One leucine, on a helix of a DUF982 domain-containing protein from Rhizobium, sat at the heart of the surface that an antibody Fv was modelled to grip. Every structure and effect we discuss here came from computation, and none was measured by experiment.

The target sequence: MPTSQRDKDFHMLSEAVQAWYRFYEVDPDERASQTLCTAALEFYQEGYKTAEEVSTLLIGTYVGLWSTRVDSPSSAPVH

The starting Fv: VH: EVKLVESGGDLVKPGGSLKLSCAASGFTVSSSWMSWVRQTPDKRLEWVATIDDVNGNTYYPDSVKGRFTISRDNAKNTLYLQIDSLKSEDTAIYFCARTLLITYKVYWGQGTSVTVSS VL: DIVMTQSPATLSVTPGDRVSLSCRASQTVEFLLHWYQQKSHESPRLLIKFASRLSSGIPSRFSGSGSGSDFTLSINSVEPEDVGVYYCQNHFIMQYTFGGGTKLEIK

Numbering runs sequentially along each chain. That leucine was target Leu57, and it lay against VL Phe31, Leu32 and Phe50. Nearby, CDR-H3 rested on target Glu42, Phe43 and Glu46, while CDR-L3 reached target Phe23 and Val63. A script chose the mutations, and each mutant was built on and compared with the best design so far, the incumbent.

## Mutant 1: VL Arg53Ser

We began in CDR-L2, where VL Arg53 lay against Tyr48 in a target loop. Shortening it to serine was predicted to be deleterious, and the starting design stayed. The mutant had no reliable pose to inspect, but serine probably lacked the reach to meet that ring.

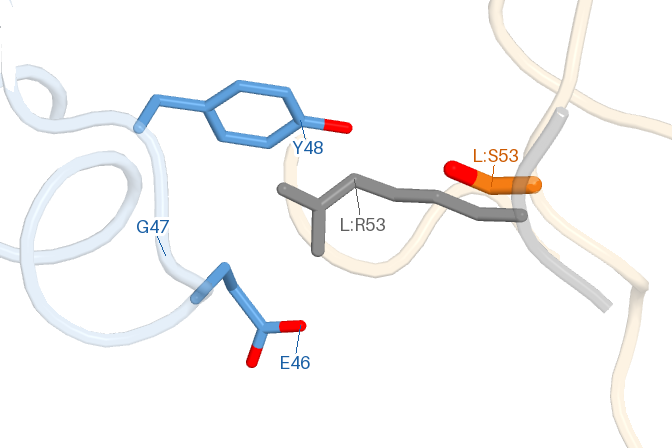
VL Arg53Ser beside target Glu46, Gly47 and Tyr48, with the old side chain gray, the new one orange and the target's residues blue. Throughout, dashed lines are the polar contacts of just the one model drawn; the text follows the consensus of the predictions, so the two can differ.

## Mutant 2: VL Phe31Thr

VL Phe31, in CDR-L1, covered target Glu53, Thr56 and Leu57 along one helical face. With threonine there, predicted affinity fell sharply. The complex could not be modelled with confidence; a small, polar side chain presumably left bare much of what the ring had covered.

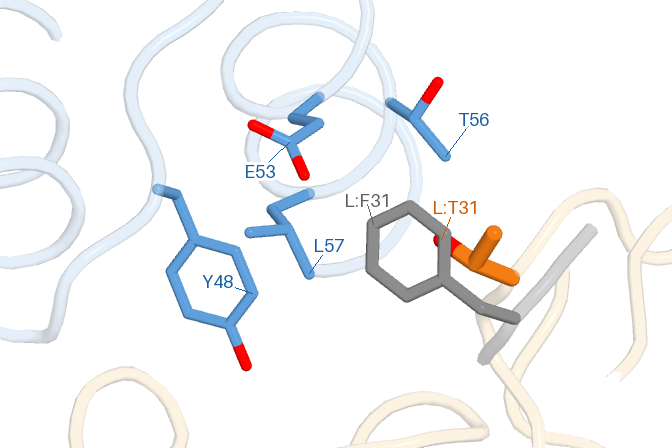
VL Phe31Thr with target Tyr48, Glu53, Thr56 and Leu57.

## Mutant 3: VH Asn55Leu

In CDR-H2, VH Asn55 had no lasting contact with the target. Leucine in its place was predicted to be beneficial, and this mutant became the incumbent. The pose moved, and the leucine settled against target Trp66. A nonpolar side chain can bury part of an indole ring without needing a hydrogen-bond partner, which likely explained the gain.

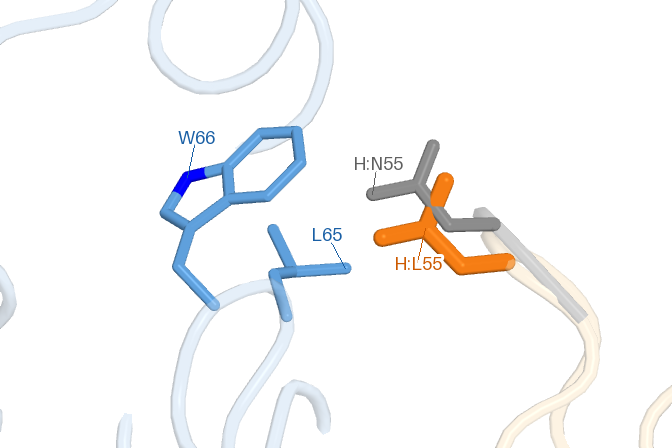
VH Asn55Leu near target Leu65 and Trp66.

## Mutant 4: VL Phe31Leu

Leucine next replaced VL Phe31, the ring over target Glu53, Thr56 and Leu57. The mutation was predicted to be strongly deleterious. No dependable pose emerged. Since leucine is also hydrophobic, greasiness alone seemed insufficient, and the ring's flat shape may have mattered.

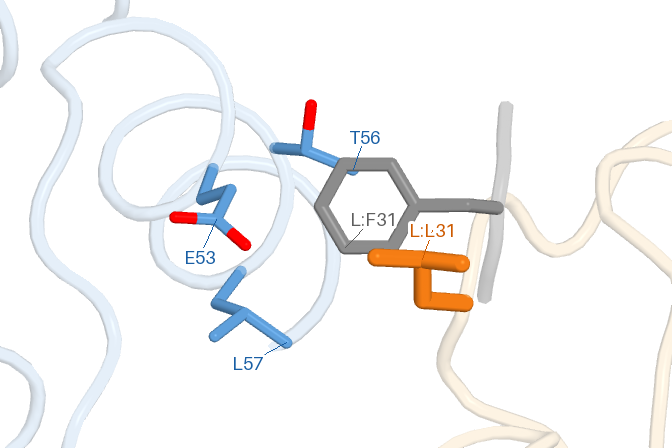
VL Phe31Leu with target Glu53, Thr56 and Leu57.

## Mutant 5: VL Phe31Tyr

Tyrosine added just a hydroxyl to the VL Phe31 ring, which rested on target Glu53, Thr56 and Leu57. Predicted affinity fell steeply. The binding geometry was uncertain, so we could only infer that the hydroxyl lacked room or a polar partner.

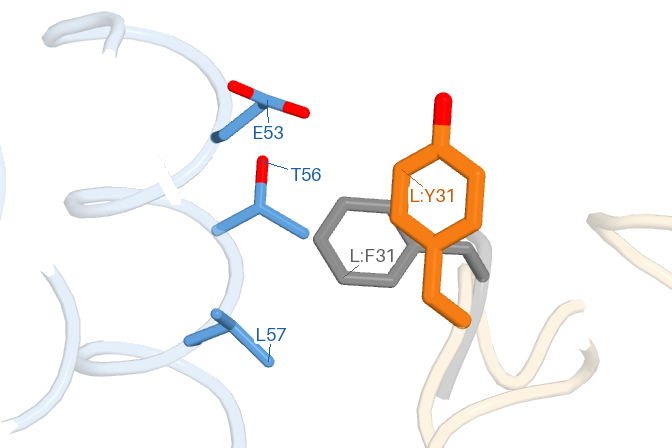
VL Phe31Tyr against target Glu53, Thr56 and Leu57.

## Mutant 6: VH Ile102His

In CDR-H3, VH Ile102 nestled against Ala39, Glu42 and Phe43 on another target helix. Histidine was predicted to be neutral, so isoleucine stayed. In a shifted pose, the histidine kept those neighbours and added hydrogen bonds to target Glu42 and Tyr62. Burying a polar group means stripping away its water, and the new bonds may only have repaid that cost.

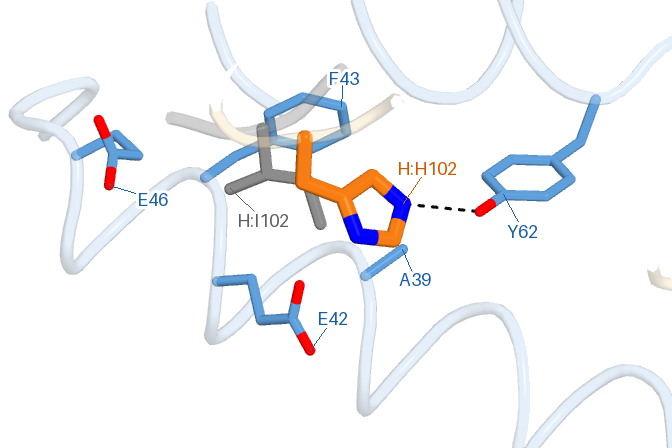
VH Ile102His among target Ala39, Glu42, Phe43, Glu46 and Tyr62.

## Mutant 7: VL Arg53Phe

In the incumbent, VL Arg53 leaned on target Tyr48 and hydrogen-bonded both to it and to the backbone of target Glu46. Phenylalanine there brought a large fall in predicted affinity. It gave no trustworthy pose. Taken with serine, this suggested a need for both length and hydrogen-bond donors, which arginine supplies together.

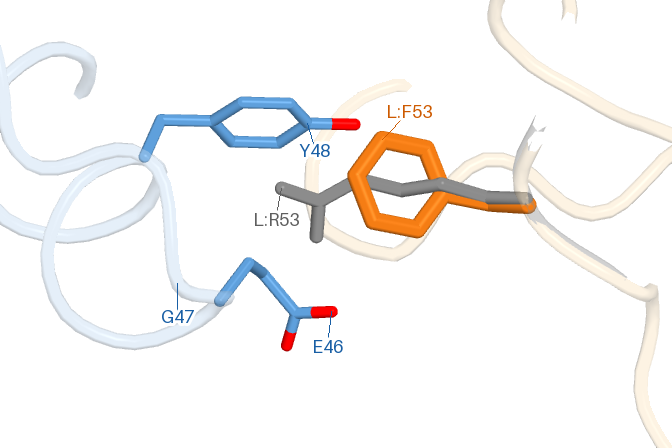
VL Arg53Phe, laid onto the earlier design's pose, with target Glu46, Gly47 and Tyr48.

## Mutant 8: VL Leu32Tyr

VL Leu32, in CDR-L1, now touched target Thr56 and Gly60. The change to tyrosine was predicted to be highly deleterious. The mutant could not be placed confidently on the target. Glycine lets a partner come very close to a helix, and a leucine fitted there may have left no space for a bulky ring.

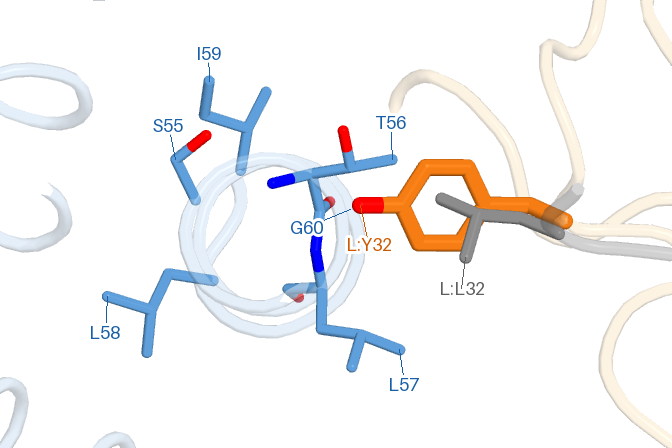
VL Leu32Tyr, laid onto the earlier design's pose, beside target residues Ser55 to Gly60.

## Mutant 9: VH Leu55Val

We returned to VH Leu55, which lay on target Trp66, and trimmed it to valine. Predicted affinity held about level, and leucine was retained. As the pose adjusted, the valine met target Arg69 and Val70 instead, and neighbouring VH Val54 picked up target Ser67 and Thr68. Apparently this end of the site offered a nonpolar side chain more than one resting place.

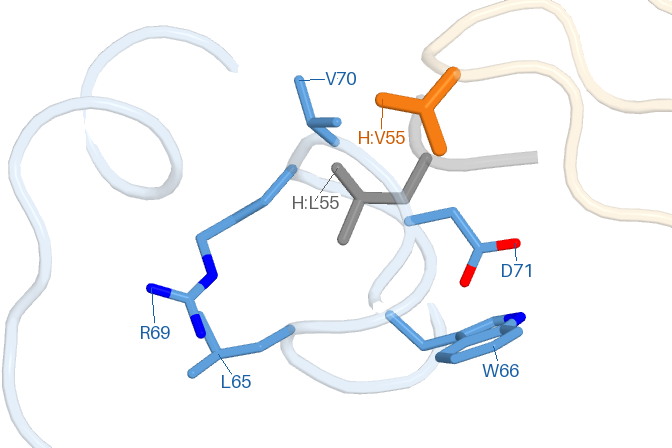
VH Leu55Val near target Leu65, Trp66, Arg69, Val70 and Asp71.

## Mutant 10: VH Leu101Val

The same shortening was applied to VH Leu101, a CDR-H3 residue in contact with target Thr61. Predicted affinity rose, giving us a new incumbent that also carried VH Leu55. Valine still touched Thr61, but the pose changed and VH Trp33 came onto target Thr61 and Tyr62. The smaller side chain may have allowed that large ring to approach.

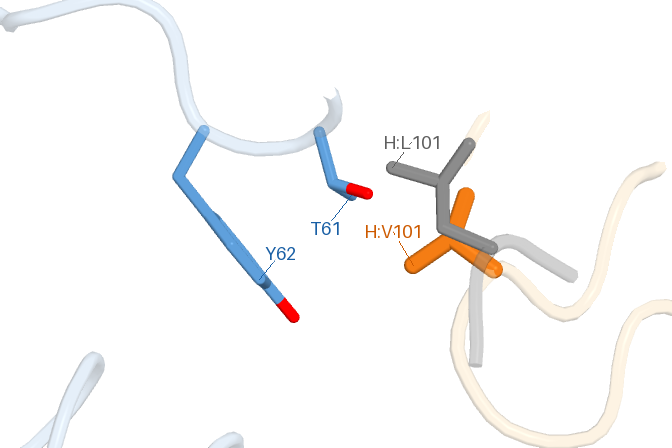
VH Leu101Val with target Thr61 and Tyr62.

## Mutant 11: VL Glu30Leu

VL Glu30, in CDR-L1, rested on target Thr56. Swapping it for leucine was predicted to be deleterious. The leucine kept that contact, but the Fv shifted. VH Leu55 gained target Arg69, and VL Arg53 formed a salt bridge with target Glu53. Meanwhile VH Trp33 lost target Tyr62, VH Leu55 lost target Leu65, and VL Leu32 lost target Gly60. The local contact did not explain the result; the losses elsewhere perhaps outweighed the gains.

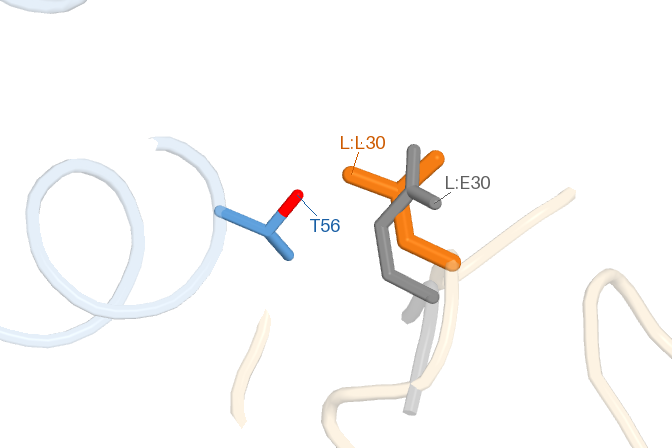
VL Glu30Leu next to target Thr56.

## Mutant 12: VL Phe31Leu

Leucine was tried again for VL Phe31, now with VH Val101 present and the ring still on target Glu53, Thr56 and Leu57. Predicted affinity fell a long way. This time there was a pose to examine: it had shifted, the leucine made no persistent target contact, and VH Leu55 had left target Leu65. Leucine seemed unable to fill the ring's place.

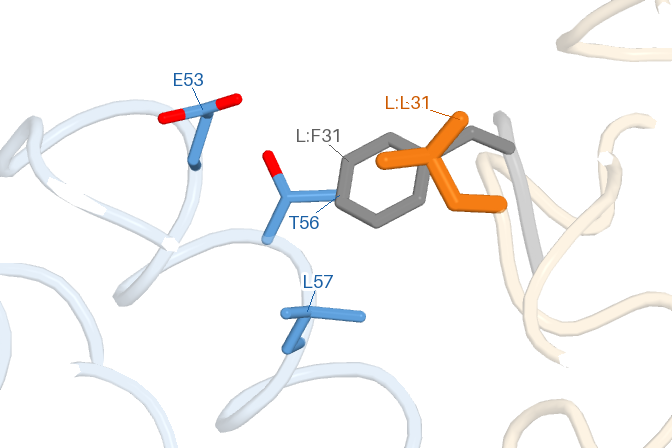
VL Phe31Leu alongside target Glu53, Thr56 and Leu57.

## Mutant 13: VL Phe31Arg

Arginine put a positive charge where VL Phe31 met target Glu53, Thr56 and Leu57. This was predicted to be severely deleterious. No convincing pose was found. Any attraction to Glu53 was probably poor compensation for setting a flexible, charged side chain against Leu57.

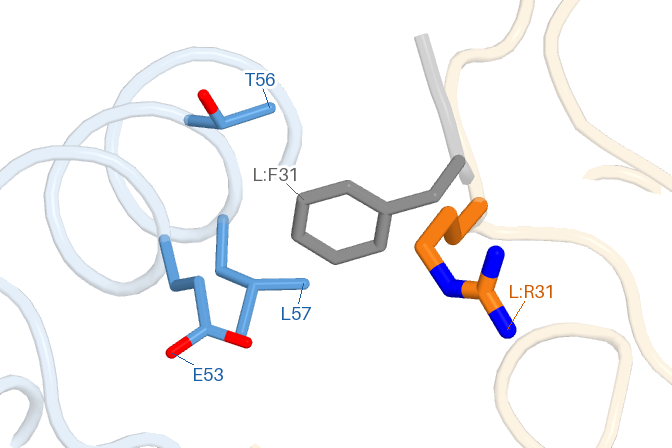
VL Phe31Arg facing target Glu53, Thr56 and Leu57.

## Mutant 14: VL Phe50Ile

In CDR-L2, VL Phe50 spanned target Tyr48 and Leu57. With isoleucine, predicted affinity fell, and the incumbent stood. Isoleucine reached both residues in an altered pose, and salt bridges appeared from VL Lys49 to target Glu46 and from VL Arg53 to target Glu53. However, VL Arg53 lost its hydrogen bond to the target Glu46 backbone, VH Trp33 left target Tyr62, and VH Leu55 left target Leu65. The broader ring may have helped seat the whole Fv.

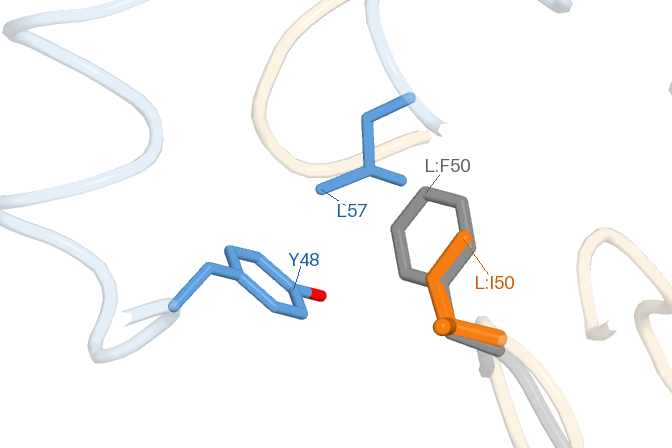
VL Phe50Ile with target Tyr48 and Leu57.

## Mutant 15: VL Leu32Pro

By this stage VL Leu32 sat against target Leu57 and Gly60. For proline, the predicted effect was strongly deleterious. Its pose remained unresolved. Proline is shorter and constrains the backbone, so, as with tyrosine, it may have spoiled a close fit between CDR-L1 and the helix.

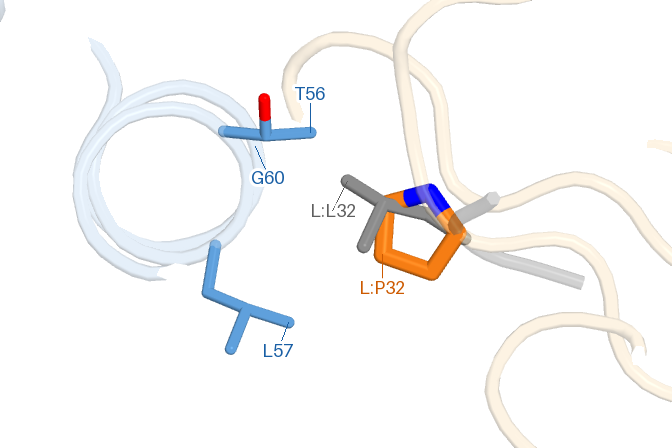
VL Leu32Pro near target Thr56, Leu57 and Gly60.

## Mutant 16: VL Phe31Gly

Glycine removed the VL Phe31 side chain that lay across target Glu53, Thr56 and Leu57. A steep fall in predicted affinity followed. The modelling found no secure placement; losing the ring presumably opened a gap and loosened the loop.

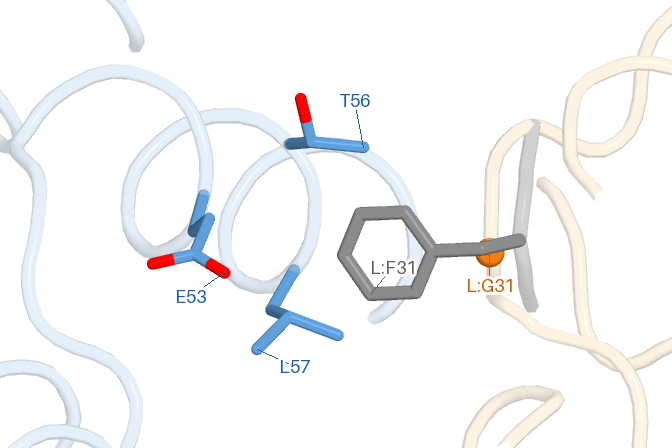
VL Phe31Gly with target Glu53, Thr56 and Leu57.

## Mutant 17: VL Met94Gln

In CDR-L3, VL Met94 touched target Val63. Glutamine, similar in length but polar at its tip, was predicted to be beneficial and took over as the incumbent. It kept the Val63 contact while the pose moved, with VH Val54 gaining target Trp66 and VH Leu55 giving up target Leu65. The glutamine's own contact did not account for the gain, which may have come from that repositioning.

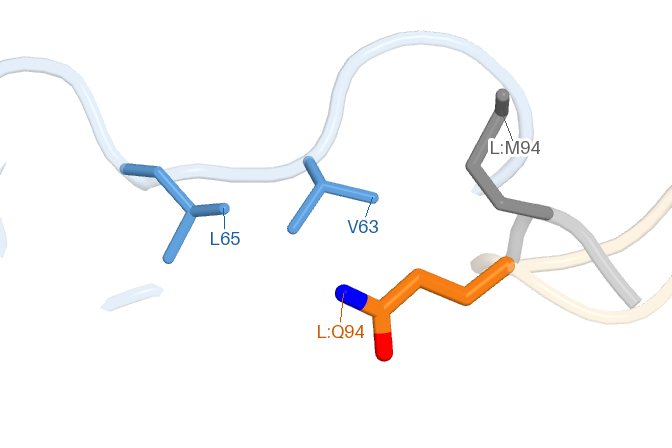
VL Met94Gln with target Val63 and Leu65, the old binder laid onto the new pose.

## What the target asked for

The best design overall carried VH Asn55Leu/Leu101Val and VL Met94Gln. Its predicted affinity was far above that of the start, and its interface was modelled with confidence.

Its sequence: VH: EVKLVESGGDLVKPGGSLKLSCAASGFTVSSSWMSWVRQTPDKRLEWVATIDDVLGNTYYPDSVKGRFTISRDNAKNTLYLQIDSLKSEDTAIYFCARTLVITYKVYWGQGTSVTVSS VL: DIVMTQSPATLSVTPGDRVSLSCRASQTVEFLLHWYQQKSHESPRLLIKFASRLSSGIPSRFSGSGSGSDFTLSINSVEPEDVGVYYCQNHFIQQYTFGGGTKLEIK

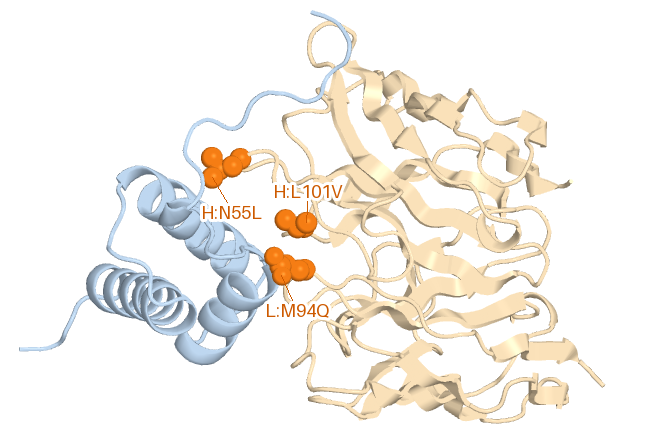
The whole final complex, with the target pale blue, the binder pale orange and side chains that differ from the start as orange spheres.

Above all, the predictions favor preserving the VL residues around target Leu57. That means phenylalanine at VL 31, where even tyrosine was costly, leucine at VL 32 against target Leu57 and Gly60, and phenylalanine at VL 50 across target Tyr48 and Leu57. They also favor glutamate over leucine at VL 30, and arginine at VL 53, which ended up lying on target Tyr48 and hydrogen-bonding to the backbone of target Glu46 and Gly47.

In VH, they favor leucine or valine at 55, toward target Trp66 and Arg69, and a compact valine at 101, with VH Trp33 against target Thr61 and Tyr62. VH 102 can be isoleucine or histidine against target Ala39, Glu42 and Phe43. In CDR-L3, glutamine is preferred to methionine at VL 94, beside target Val63. VL Ile93 touched target Phe23, Ile59 and Gly60 and made a backbone hydrogen bond with Gly60, although it was never varied.

The predictions argue against replacing the VL Phe31 ring, putting bulk or proline at VL 32, or giving up the reach and donors of VL Arg53. New hydrogen bonds and salt bridges did not by themselves raise predicted affinity; what this target appears to want is closely fitted packing across both VH and VL.